Side-chain replacements in a minibinder against a ladybird MD-2-related lipid-recognition protein

The binder covers a surface of strands and loops on an MD-2-related lipid-recognition domain-containing protein from Coccinellidae, where aromatic side chains lie among acidic and basic ones. It is a 67-residue minibinder with three helices. All structures and binding outcomes here are computed predictions, not measurements.

Target: MFSSIVKVSTLVILLNCLWNVQCVYWYDCEDIPTVGKVEAVKIPGCEATEESSRCRLKRGTNMTFSVTFKSDVPTDTLKAVVHGVVFGEERIFKLPNDNGCVDSGITCPIAKDSLQTYTTSLPVKRYYPKVSVDVKWELQNKEGKDIWCIMVPSKLS

Starting binder: QFDFGLSPEENKLIFRLAQKSGGDRQRFNELMRRAYRRRRNEIRANLTPEQRRQARRIFRIIFGDDQ

This is the structural model for those sequences.
């Protein structure tokens, strides 16, 4: 009886990771107030394992990044901001398109508490050195306030 | 290669918490923040002069903004 219960629980966990849930490790930025909430993050190819909790950013490719969220306030503008954090030092990474209202899956304006999915691509150049980098990813409204801010521990590979 | 991962024990704990998806996102976020803050602090505290030089070069290559 107990053996059957344990096996069922293990199978459910494995199915959630393999079939229904992208296992991307992310966390909310430290000490940054936000006017929204992230409900899901999807980064294809960025599955963490028991041996490593860093997202592999393959050089010479574009990384697709999707964030599902709700904003606490309406806004007619959205600006995406990305920083790379290397050795604890933060530097802005210029996106090809930082306008979250254009080619992002979002039509602005967005209403308070509407469910939105922001999608964009981050180019990873082949000549980047192989280093660990934490990706700080923000989406800002018209007042420059963060709707959300997430950290994605990563490594260039 | 600068791949400063977490300890095997920390990675296993984080993986197990992630498998409980839909459980305690706030506790998972707190665990992740503490683990990676600790690791970043350890790395910064132990940088050699050579690694500091390489960091400046890395910033120039990836971000293009260092002098």

Each mutant is made from and compared with the parent, the best design so far. Residues belong to the binder unless identified as the target's.

(1) Gln1 to Phe and Met32 to Glu alter a terminal residue that grazes target Lys130 and a helix 2 residue lying against target Tyr25, Tyr27 and Pro153. The predicted complex is far looser than the parent's. The mutant cannot be placed reliably. Burying a charge in this largely nonpolar patch is a plausible cause, though neither replacement is tested alone.

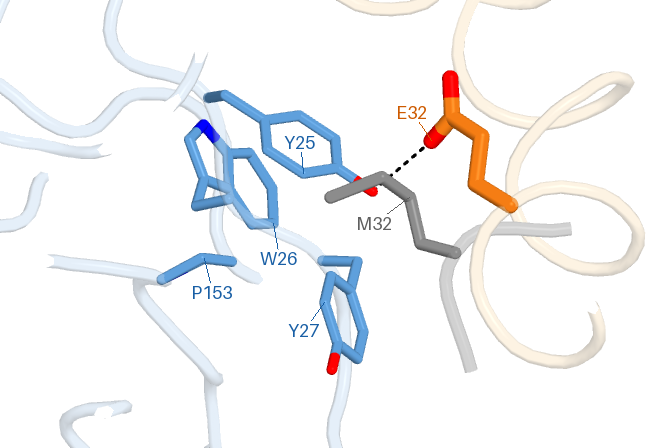
Met32 to Glu, with the old side chain gray, the new one orange, and target Tyr25, Trp26, Tyr27 and Pro153 blue. Each close-up shows one of several predicted models, with close polar atoms joined by dashes; the description keeps to bonds found in a majority of the models.

(2) Asn29 to Tyr and Met32 to Ile both fall in helix 2. Asn29 touches target Tyr27 and hydrogen-bonds to target Asp28, beside the Met32 patch. The mutant is predicted to underperform the parent badly, and its position is uncertain. A bulky ring may disrupt the polar contact, or branched isoleucine may fit less well than flexible methionine.

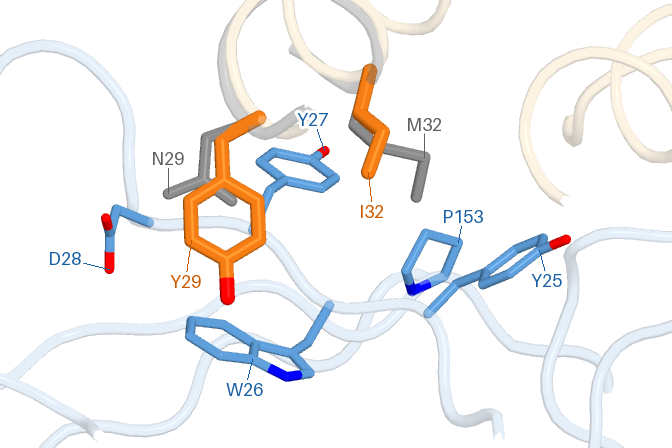
Asn29 to Tyr and Met32 to Ile, overlaid on the parent's pose near target Tyr25, Tyr27, Asp28 and Pro153.

(3) Asn11 to Arg changes a helix 1 residue that hydrogen-bonds to target Ser53 and the backbone of target Glu51. The replacement leaves predicted binding about unchanged and is not kept. Arginine only brushes target Tyr25 and Glu50, suggesting that the original bonds are dispensable.

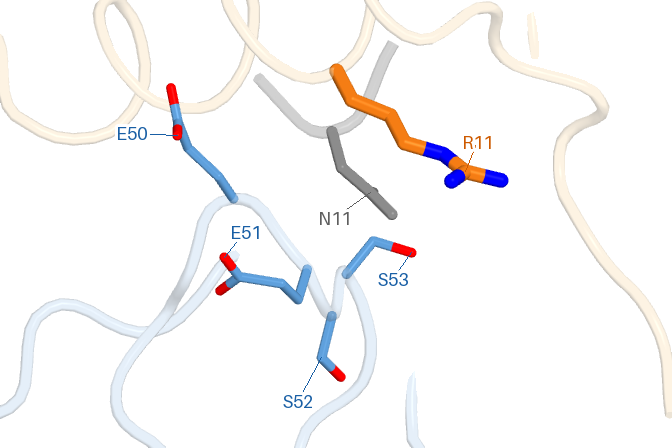
Asn11 to Arg beside target Glu50, Glu51, Ser52 and Ser53.

(4) Ala55 to Lys lengthens a helix 3 side chain resting on target Phe87. The modelled complex is tighter, and this mutant becomes the parent. Lysine still meets the ring and adds a salt bridge to target Glu89. Its hydrocarbon stem and charged tip probably suit these neighbours, although the whole binder also shifts.

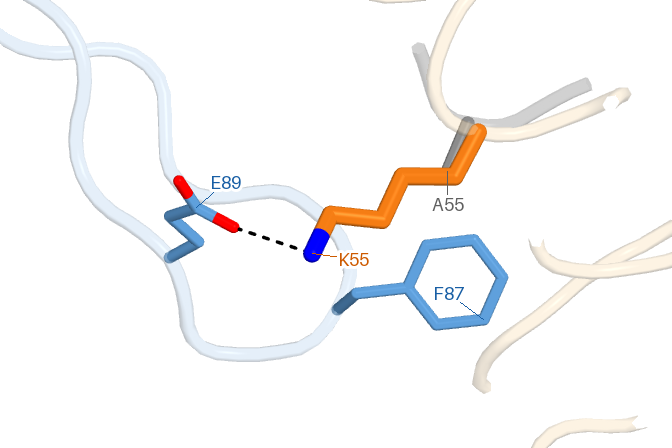
Ala55 to Lys with target Phe87 and Glu89.

(5) Asp3 to Thr and Ile61 to Ala affect a loop residue grazing target Ser132 and a helix 3 residue against target Tyr127, Tyr128 and Pro129. The mutant is expected to roughly match the parent, which stays. Thr3 has no stable partner and Ala61 only skims the same three residues, so close packing there appears inessential.

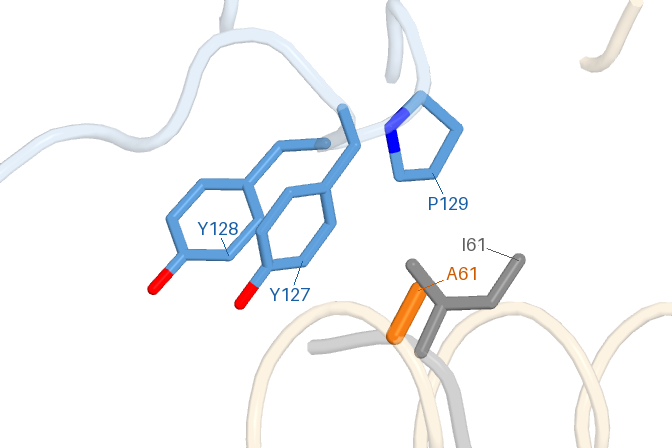
Ile61 to Ala facing target Tyr127, Tyr128 and Pro129.

(6) Ile14 to Val shortens a helix 1 side chain touching target Tyr25, Ser53 and Pro153. The replacement weakens predicted binding. Valine retains only target Tyr25, probably because it lacks the reach to fill the site.

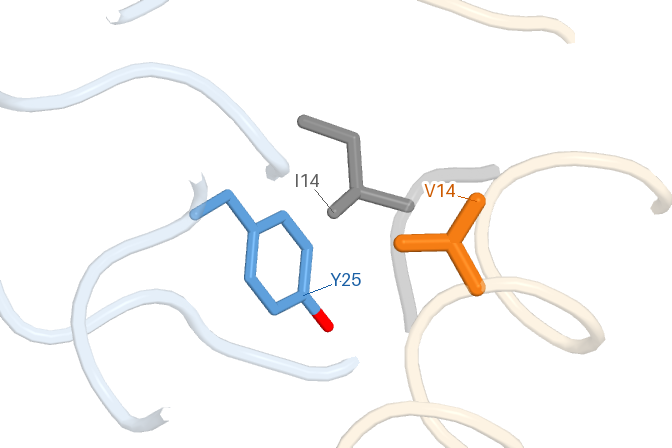
Ile14 to Val near target Tyr25, with the parent overlaid on the mutant's pose.

(7) Gln51 to Met changes a helix 3 residue with no stable contact, and Asp65 to Glu extends a loop residue salt-bridged to target Arg91. The complex is predicted to be tighter, and both are carried forward. Met51 grazes target Phe87, while Glu65 keeps the bridge and also lies against the arginine. Either added contact could be responsible.

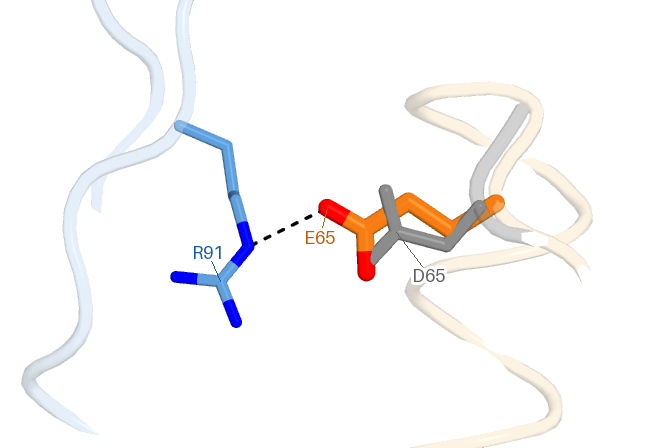
Asp65 to Glu beside target Arg91.

(8) Ile14 to Thr and Gln19 to Ile both lie in helix 1, where Ile14 meets target Tyr25, Ser53 and Pro153 and Gln19 has no regular partner. The mutant is computed to underperform the parent. Ile19 reaches target Ser9, but Thr14 loses target Pro153. A smaller, polar residue at 14 may be the cause, consistent with the valine result.

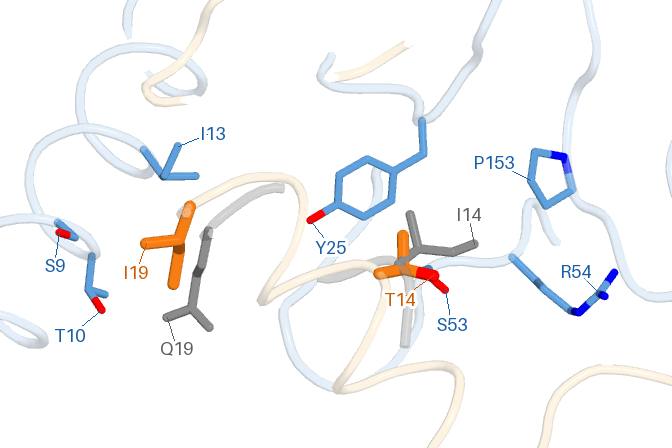
Ile14 to Thr and Gln19 to Ile with target Ser9, Tyr25, Ser53 and Pro153.

(9) Phe2 to Glu alters a loop residue with no lasting contact in this parent, and Ile14 to Leu reshapes the side chain against target Tyr25, Ser53 and Pro153. Together they weaken predicted binding. Glu2 finds no partner, and Leu14 keeps only target Tyr25. Shape may matter as well as size at 14, though Glu2 could contribute.

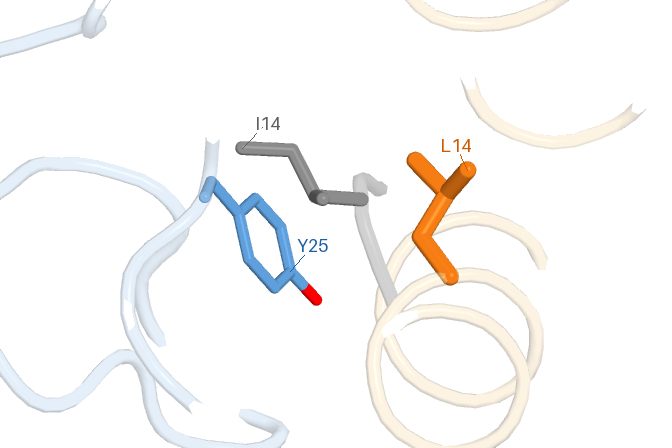
Ile14 to Leu near target Tyr25, with the parent superimposed on the mutant's pose.

(10) Arg33 to Gln and Tyr36 to Phe change helix 2, where Arg33 touches target Tyr27 and Glu30, and Tyr36 touches target Val85 and Met151. The computed complex is tighter, making this the new parent. Gln33 keeps both contacts and hydrogen-bonds to the backbone of target Asp28. Phe36 sits against target Tyr27, Ser53, Arg54 and Pro153, perhaps more easily without a hydroxyl to accommodate. The binder's first two residues also gain backbone hydrogen bonds to the target.

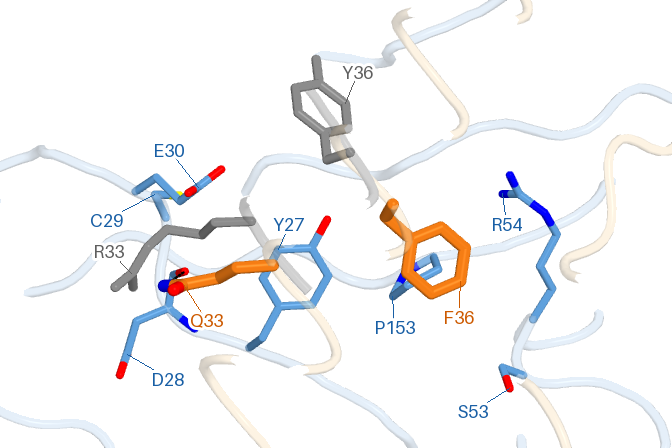
Arg33 to Gln and Tyr36 to Phe among target Tyr27, Asp28, Glu30, Ser53, Arg54 and Pro153.

(11) Ala18 to His enlarges a helix 1 residue against target Tyr25, and Gly22 to Pro stiffens a loop position with no stable contact. The mutant is predicted to fall far short of the parent. His18 keeps the tyrosine and hydrogen-bonds to the backbone of target Val24, but backbone bonds to target Lys130 disappear. Crowding by histidine or strain from proline could explain the loss.

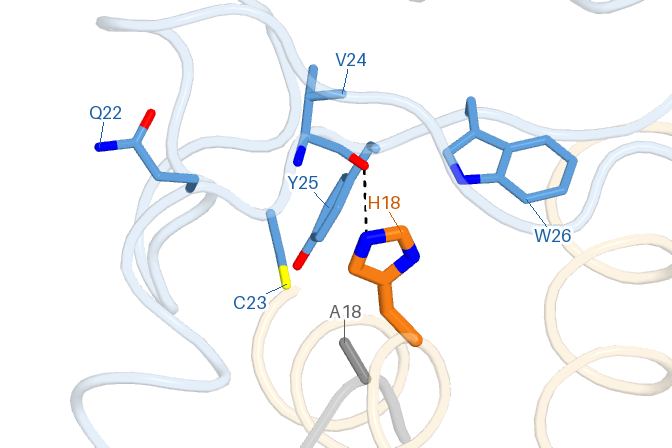
Ala18 to His beside target Val24, Tyr25 and Trp26.

(12) Phe4 to Leu changes a loop residue that rests on target Phe87 and Ser132 and bonds through its backbone to target Arg54 and Ser132. The replacement weakens modelled binding. Leucine keeps the packing contacts, but residues 2, 3 and 4 each lose a hydrogen bond to target Ser132. Phenylalanine's particular fit may position this segment.

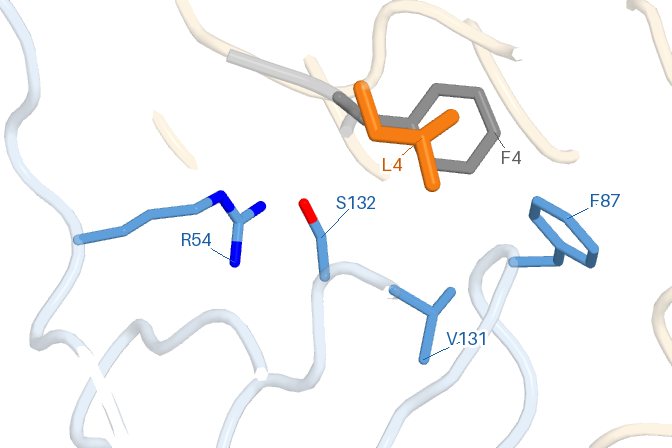
Phe4 to Leu with target Arg54, Phe87, Val131 and Ser132.

(13) Asn11 to Val removes the amide bonded to target Glu51 and Ser53, and Phe63 to Met removes a helix 3 ring contacting target Gly84, Val86, Arg91, Ile92 and Phe93. The complex is expected to be looser than the parent's. Val11 makes only a backbone bond to target Ser53, and Met63 loses target Val86 and Ile92. Since position 11 tolerates arginine, the missing ring is the likelier, though unproven, cause.

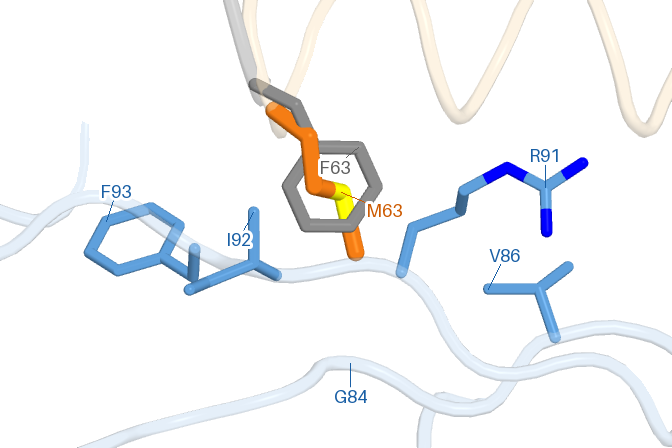
Phe63 to Met among target Gly84, Val86, Arg91, Ile92 and Phe93.

(14) Ile43 to Leu and Arg44 to Leu alter helix 2, where Ile43 leans on target Phe87 and Arg44 hydrogen-bonds to the backbone of target Gly88. The mutant underperforms the parent in the prediction. Leu43 keeps its contact, whereas Leu44 merely grazes target Phe87. Leucine's side chain cannot supply the hydrogen bond, which may account for the decline.

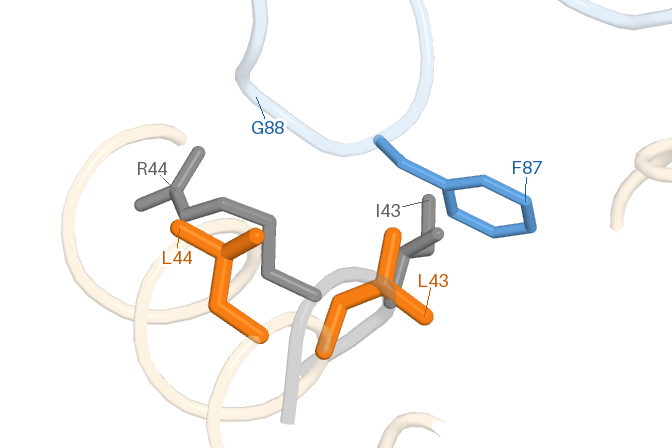
Ile43 to Leu and Arg44 to Leu beside target Phe87 and Gly88.

(15) Phe4 to Tyr adds a hydroxyl to the ring against target Phe87 and Ser132. The replacement weakens predicted binding. Tyrosine keeps all of phenylalanine's contacts, so these do not explain the result.

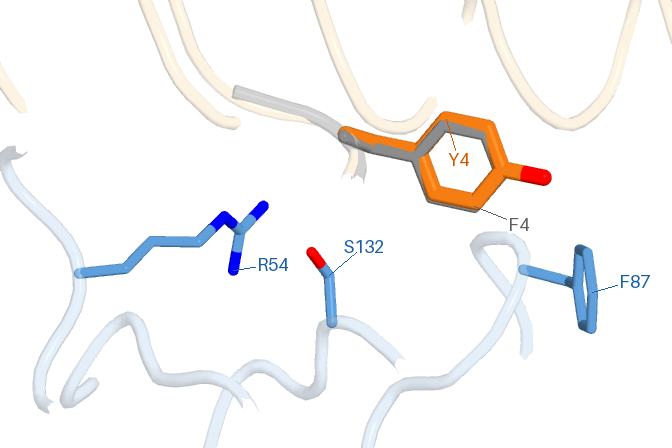
Phe4 to Tyr with target Arg54, Phe87 and Ser132.

(16) Gln33 to Arg restores the original residue where glutamine touches target Tyr27 and Glu30 and bonds to the backbone of target Asp28. The mutant is predicted to roughly match the parent and is not kept. Arginine makes the same contacts, which points to Tyr36 to Phe as the source of the gain in mutant 10.

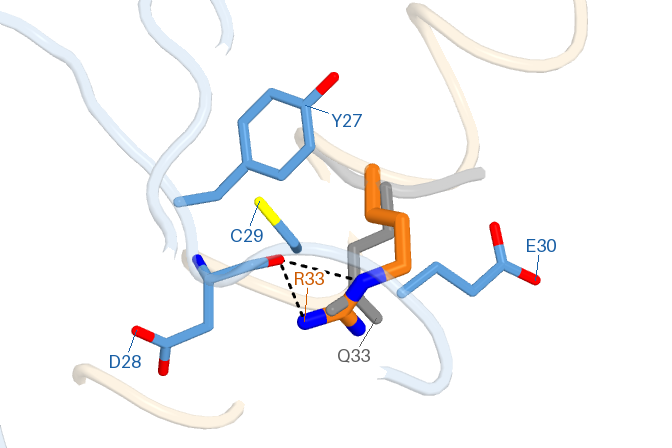
Gln33 to Arg beside target Tyr27, Asp28, Cys29 and Glu30.

The best design is mutant 10, predicted to bind far more tightly than the starting binder. It carries Arg33 to Gln, Tyr36 to Phe, Gln51 to Met, Ala55 to Lys and Asp65 to Glu.

Final binder: QFDFGLSPEENKLIFRLAQKSGGDRQRFNELMQRAFRRRRNEIRANLTPEMRRQKRRIFRIIFGEDQ

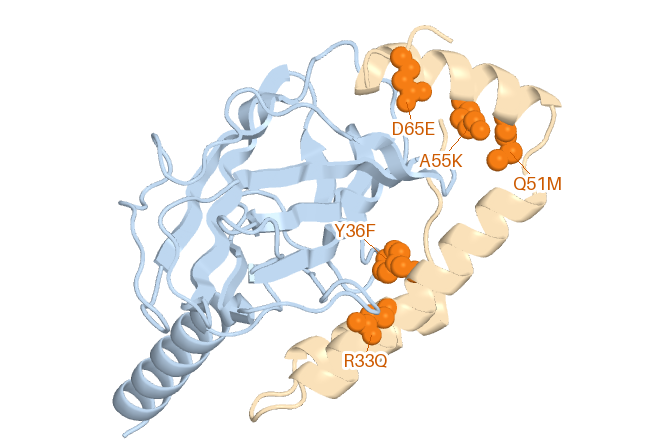
The final complex, with the target pale blue, the binder pale orange and side chains that differ from the start as orange spheres.

The predictions favor closely fitted nonpolar side chains on two target patches. Ile14, Ala18, Met32 and Phe36 cover the region of target Tyr25, Tyr27 and Pro153. Phe4, Ile43, Met51 and Phe63 help cover the region of target Val86, Phe87 and Phe93. Around the second patch, they favor long, charged side chains with a partner: Lys55 for target Glu89, Glu65 for target Arg91, and probably Arg44 for the backbone of target Gly88. Positions 3, 11, 33 and 61 tolerate some change.

The predictions most clearly disfavor tyrosine at 4 or 36, leucine at 4 and valine at 14. Evidence from paired replacements is less certain, but argues against charge or branching at 32, tyrosine at 29, threonine or leucine at 14, histidine at 18 with proline at 22, and loss of the ring at 63.